The target is small ribosomal subunit protein eS24 from Methanomicrobiales.

Target sequence: MDFEFIRDEENGLLNRRELDFVLTFEGATPSRRTILGKLCALQNVKEGLVVLDSIKTSFGKQELTGYARIYEDEESLQRVEPEHLIRRTGAPEEEAGEAAKEA

Starting minibinder: GNELEREFLRRIREIARELSPGKRKKFLRQARDAEYDLYRYMYGAEEYREYSEEDARRYLDRLLPVIREGAKKMENQ

All structures and binding effects described here are computed predictions, not measurements.

## Design 1: A31W/R40H/L63V

In the starting binder, A31 on helix 2 grazes target L13, R40 on the same helix forms a salt bridge with target D53, and L63 on helix 3 rests against target V80.

The design is predicted to bind much worse, so the start remains the incumbent. H40 only brushes target D53 and S54, W31 gains little contact for its bulk, and V63 still meets target V80. The lost salt bridge is a plausible cause, though the changes are not separated.

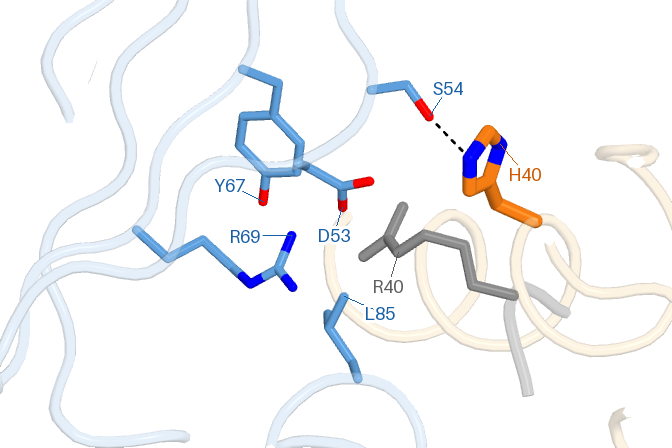
R40H near target D53, S54 and R69, with the old side chain gray, the new one orange and target residues blue. Only one of the repeated predictions is pictured each time, with dashes for its possible hydrogen bonds; the text follows the consensus of the predictions, so the two can differ.

## Design 2: A34D/R49I/Y59G

Binder A34, on helix 2, sits against target L14, and loop residue R49 has no stable partner. On helix 3, Y59 covers target P82 and hydrogen-bonds to the target's V80 backbone.

Predicted binding is worse, and the changes are dropped. G59 and I49 make no lasting contact, while D34 hydrogen-bonds to target N11 but lies near the like-charged E18. The binder shifts, and its Q30 loses hydrogen bonds to target N11 and L13. Removing a ring and putting charge beside a leucine probably both hurt.

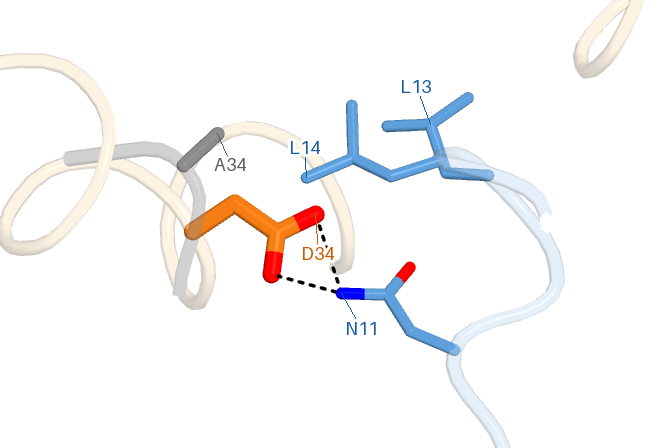
A34D beside target N11, L13 and L14.

## Design 3: D33I/Y59W/I67L

Binder D33, on helix 2, pairs with target R7 but also crowds the acidic E18. Y59 lies on target P82, and I67 on helix 3 touches target L13.

This combination is also predicted to bind worse. W59 and L67 preserve their predecessors' contacts. I33 leans on target E18 with no polar group to offer it, the R7 salt bridge is gone, and binder A34 loses target L14. A purely hydrophobic residue may be ill suited to this charged patch.

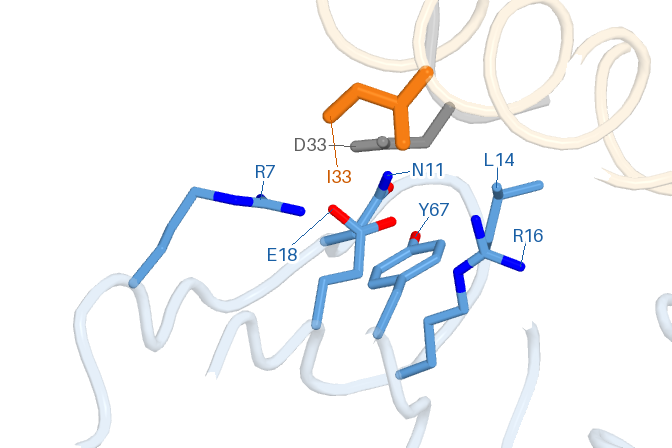
D33I among target R7, N11 and E18.

## Design 4: D33S/L60M/K73R

Binder D33 again starts between attraction to target R7 and repulsion from E18. L60 and K73, both on helix 3, have no persistent target contact.

The design is predicted to bind better and becomes the incumbent, carrying all three changes forward. S33 hydrogen-bonds to target E18. R73 hydrogen-bonds to target N15 and the backbone of G12 and L13, while M60 stays off the interface. Relief of repulsion and the guanidinium group's ability to engage several acceptors are both likely contributors.

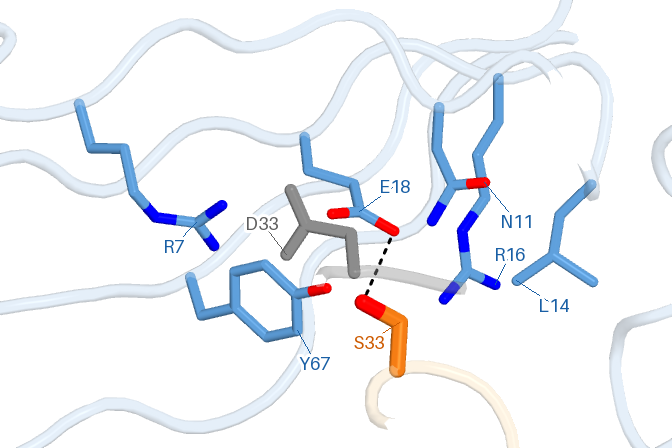
D33S with target R7, N11 and E18.

## Design 5: Q30M/R49H/A71I

Binder Q30, on helix 2, lies against target N11 and L13, with hydrogen bonds to N11 and the L13 backbone. In the incumbent, R49 touches target H84, and A71 on helix 3 skims target L13.

The outcome is much worse predicted binding. M30 keeps the packing and the backbone-mediated bond to N11 but loses the bond to L13. H49 leaves target H84, I71 adds little, and binder R73 loses target N15. This target loop appears to want polar partners as well as hydrophobic cover.

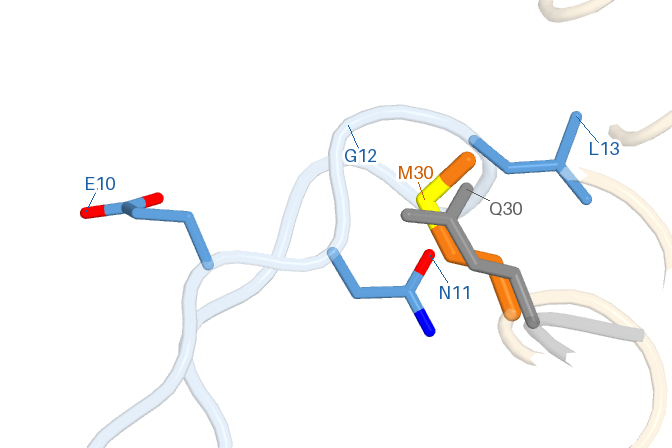
Q30M against target N11, G12 and L13.

## Design 6: F27L/Y48F/I67V

Binder F27, on helix 2, and I67 both contact target L13. Y48, in the loop, has no regular partner.

The design is predicted to bind much worse. Yet L27 and V67 still touch target L13, binder M74 joins them, and F48 reaches target L85. The contacts do not explain the drop, although smaller side chains may fit around L13 less snugly.

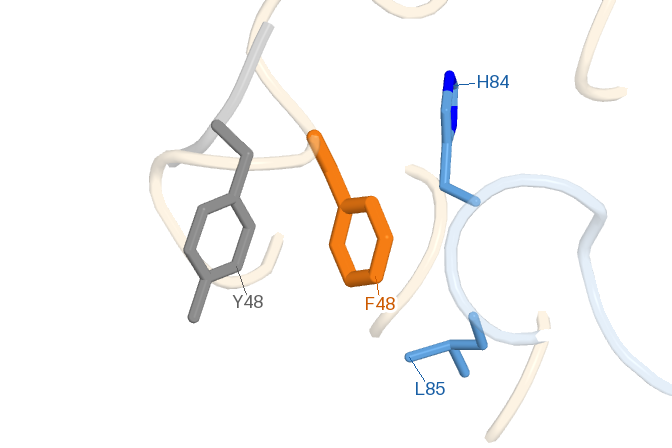
Y48F near target H84 and L85, with the old binder laid onto the new pose.

## Design 7: S33R/G70S/R73E

Binder S33 hydrogen-bonds to target E18, G70 on helix 3 is in light contact with target L13, and R73 holds the target's G12–N15 stretch.

Binding is predicted to be worse. R33 forms a salt bridge with target E18 but approaches the positive R7, and S70 bonds to the target's L13 backbone. E73 finds no partner, the binder shifts, and its E69 loses a salt bridge to target R79. The new bonds seemingly cannot make up for these losses.

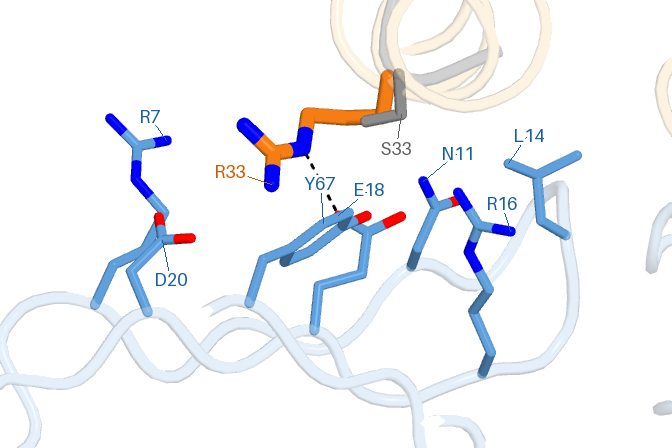
S33R with target R7 and E18.

## Design 8: R40H/R49K/A71T

Binder R40 pairs with target D53, R49 touches target H84, and A71 sits at the fringe of target L13.

The incumbent stays, as this design is predicted to bind worse. H40 makes a hydrogen bond to D53 in place of the salt bridge, K49 loses H84, and T71 remains marginal. Binder R73 also loses target N15. Histidine, shorter and mostly uncharged, is probably a poor substitute for arginine opposite an aspartate.

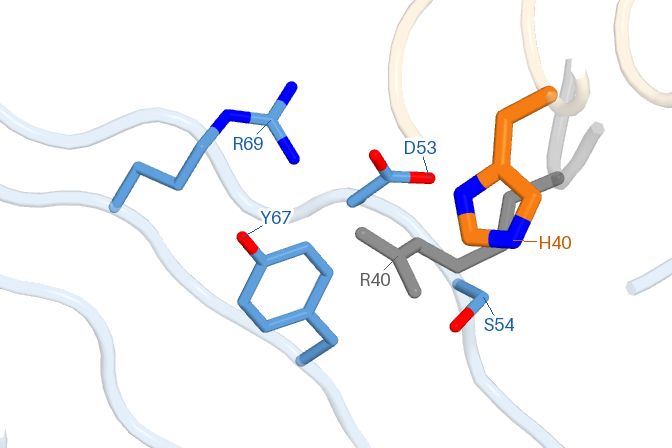
R40H facing target D53, with S54, Y67 and R69.

## Design 9: S33Y/R49M/A71F

These changes replace the binder residues that bond to target E18, touch H84 and graze L13, respectively.

Predicted binding is much worse. Y33 lies across target R7 and E18 without the serine's hydrogen bond, M49 leaves H84, and F71 hardly engages L13. Binder R29 gains a salt bridge to target E9, but R73 loses target N15, as it has with each larger residue at 71. Bulk there may disturb the neighboring arginine.

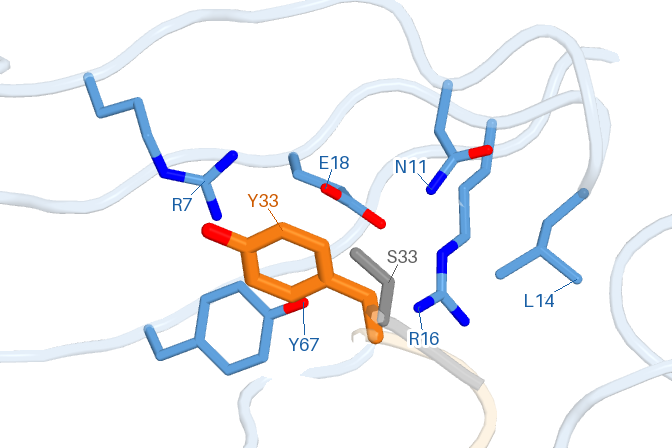
S33Y alongside target R7 and E18.

## Design 10: A34V/R40M/R49S

Binder A34 meets target L14, R40 pairs with target D53, and R49 rests on target H84.

This design is predicted to bind worse. V34 keeps L14, but M40 and S49 have no stable partners. Binder V66 and I67 also lose target V80 and L13, despite a new salt bridge from binder E50 to target R87. The result is consistent with position 40 needing charge as well as length.

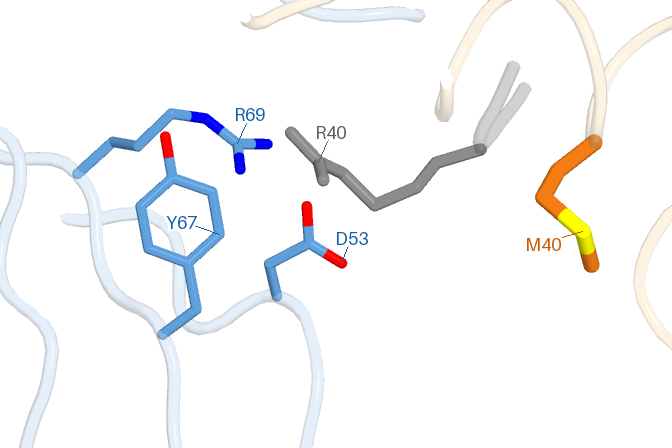
R40M near target D53, Y67 and R69.

## Design 11: A31L/Y48R/R49P

Binder A31 lightly touches target L13. In the loop, Y48 has no settled contact and R49 meets target H84.

The prediction is again for worse binding. L31 and binder M74 now press on target L13, but binder I67 loses it and V66 loses target V80. Neither R48 nor P49 engages the target. The leucine may merely redistribute packing, and proline may constrain the loop unfavorably.

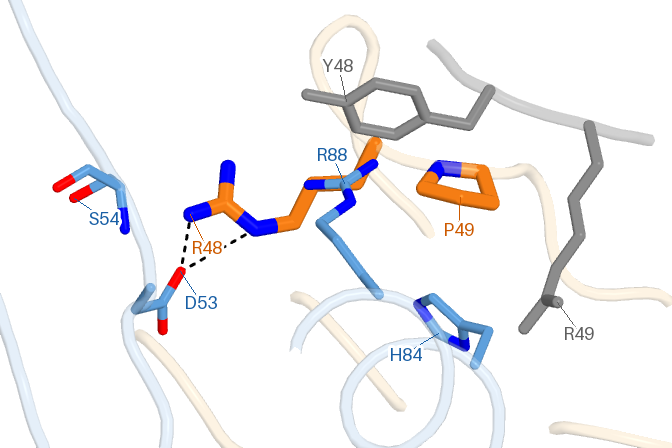
Y48R and R49P with target D53, H84 and R88, the old binder laid onto the new pose.

## Design 12: S33Y/R40N/I67F

Binder S33 and R40 make polar contacts with target E18 and D53, respectively, while I67 lies against target L13.

The design is predicted to bind worse. F67 spans target L13 and L14, but Y33 lacks the E18 hydrogen bond, N40 scarcely reaches D53, and binder R73 loses target N15. These losses apparently outweigh the added packing and new salt bridges from binder R29 and R58 to target E9 and E83.

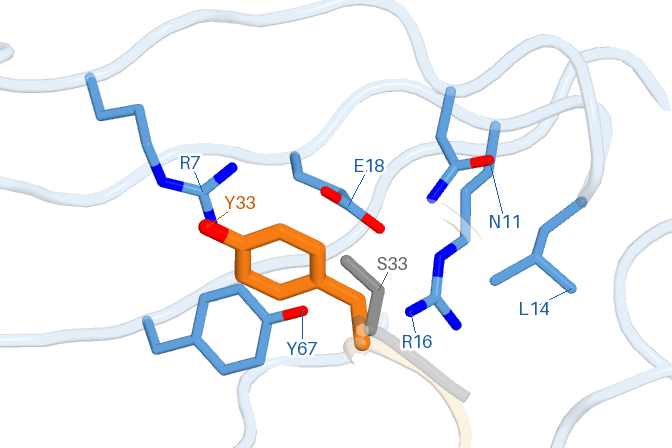
S33Y beside target R7, N11 and E18.

## Design 13: Q30M/S33K/R73N

Binder Q30 and R73 both hydrogen-bond to the target backbone around L13, and S33 bonds to target E18.

Much worse binding is predicted. M30 loses the L13 hydrogen bond, and the short N73 makes no lasting contact. K33 sits near the like-charged target R7 without forming a salt bridge to E18. Releasing the target loop from both helices at once probably accounts for much of the decline.

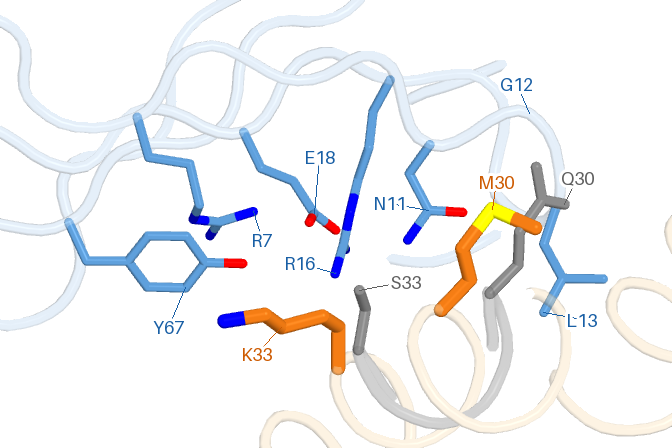
Q30M and S33K with target R7, N11, L13 and E18.

## Design 14: Y41I/Y59I/G70F

Binder Y41, on helix 2, contacts target P82 and H84. Y59 also covers P82 and bonds to the target's V80 backbone, while G70 just meets target L13.

This design is predicted to bind much worse. I41 retains only P82, I59 touches V80 without a hydrogen bond, and F70 presses against target G12 and L13. The binder shifts, and its F27, R62 and V66 lose contacts with target L13, E81 and V80. Both the loss of rings around the proline and crowding at 70 could be responsible.

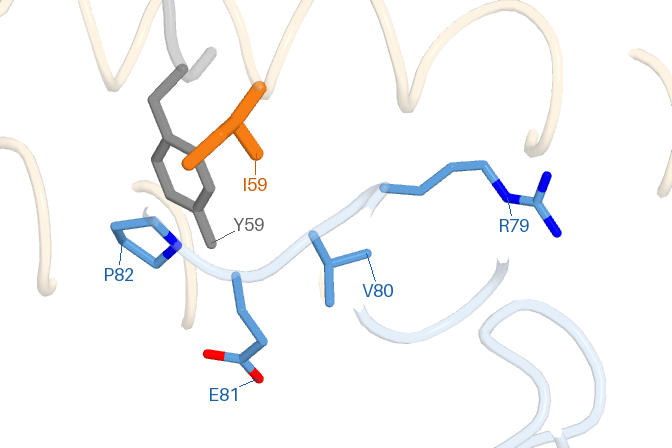
Y59I beside target V80, E81 and P82.

## Design 15: Y36E/Y41F/M60A

Binder Y41 rests on target P82 and H84. Y36 on helix 2 and M60 on helix 3 have no steady partners on the target.

Predicted binding is better, and this becomes the incumbent with all three changes. F41 keeps P82, while binder loop residue Y51 now lies against H84 and hydrogen-bonds to it. E36 and A60 remain off the interface. The changes may let the loop settle closer to the target, but none can be credited individually.

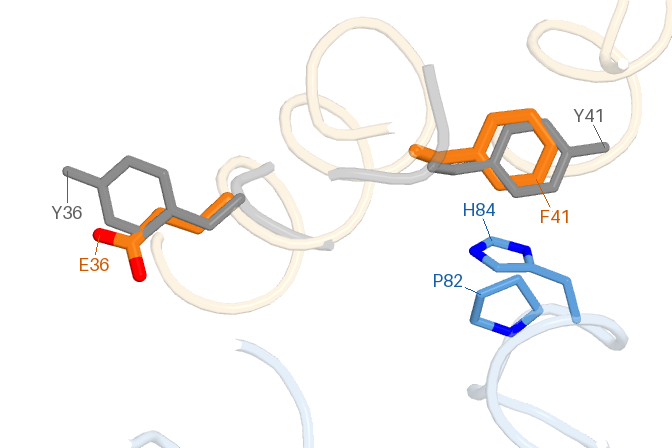
Y41F and Y36E with target P82 and H84.

## Design 16: L4I/L9A/I67V

Binder L4 and L9, on helix 1, make no sustained target contact. In the new incumbent, I67 only skims target L13 and L14.

The design is predicted to bind about as well, and the incumbent is kept. V67 makes the same light contacts, and I4 and A9 make none. This tolerance hints that F27L or Y48F drove the drop in design 6, although the background differs.

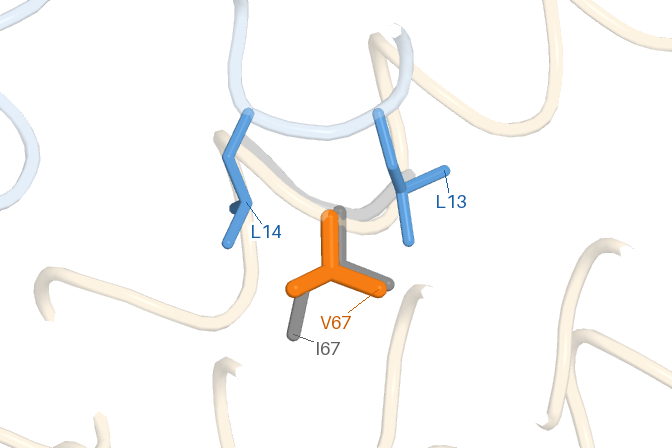
I67V near target L13 and L14.

## What this target wants

The best binder is design 15, D33S/Y36E/Y41F/L60A/K73R relative to the start. It is predicted to bind much better than the start, with a confidently modelled interface.

Final sequence: GNELEREFLRRIREIARELSPGKRKKFLRQARSAEEDLYRFMYGAEEYREYSEEDARRYADRLLPVIREGAKRMENQ

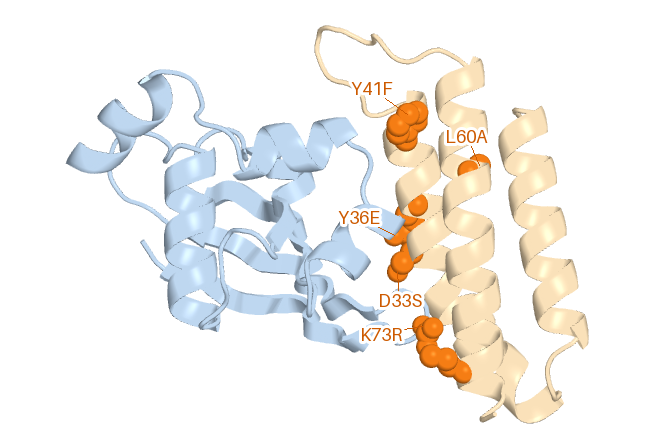
The final complex, with the target pale blue, the binder pale orange and side chains that differ from the start as orange spheres.

Around target N11–N15, the predictions favor hydrophobic cover combined with hydrogen bonding. Binder F27 and A34 meet target L13 and L14, while Q30 and R73 bond to the loop's backbone. Binder position 33, between target R7 and E18, does best with a small, neutral, polar serine. Position 40 favors arginine opposite target D53, and binder D37 pairs with target R16.

Around target R79–H84, the predictions favor aromatic rings: binder F41 and Y59 on P82, with Y59 also bonding to the V80 backbone, and Y51 on H84. Binder L63 and V66 add packing, R62 bonds to the target's E81 backbone, and E69 and E46 pair with target R79 and R88.

The predictions disfavor charge or bulk at binder 33, larger residues at 31, 70 and 71, and replacing Q30, R40, Y59 or R73. Because changes always came in groups, these preferences are inferred from patterns across designs.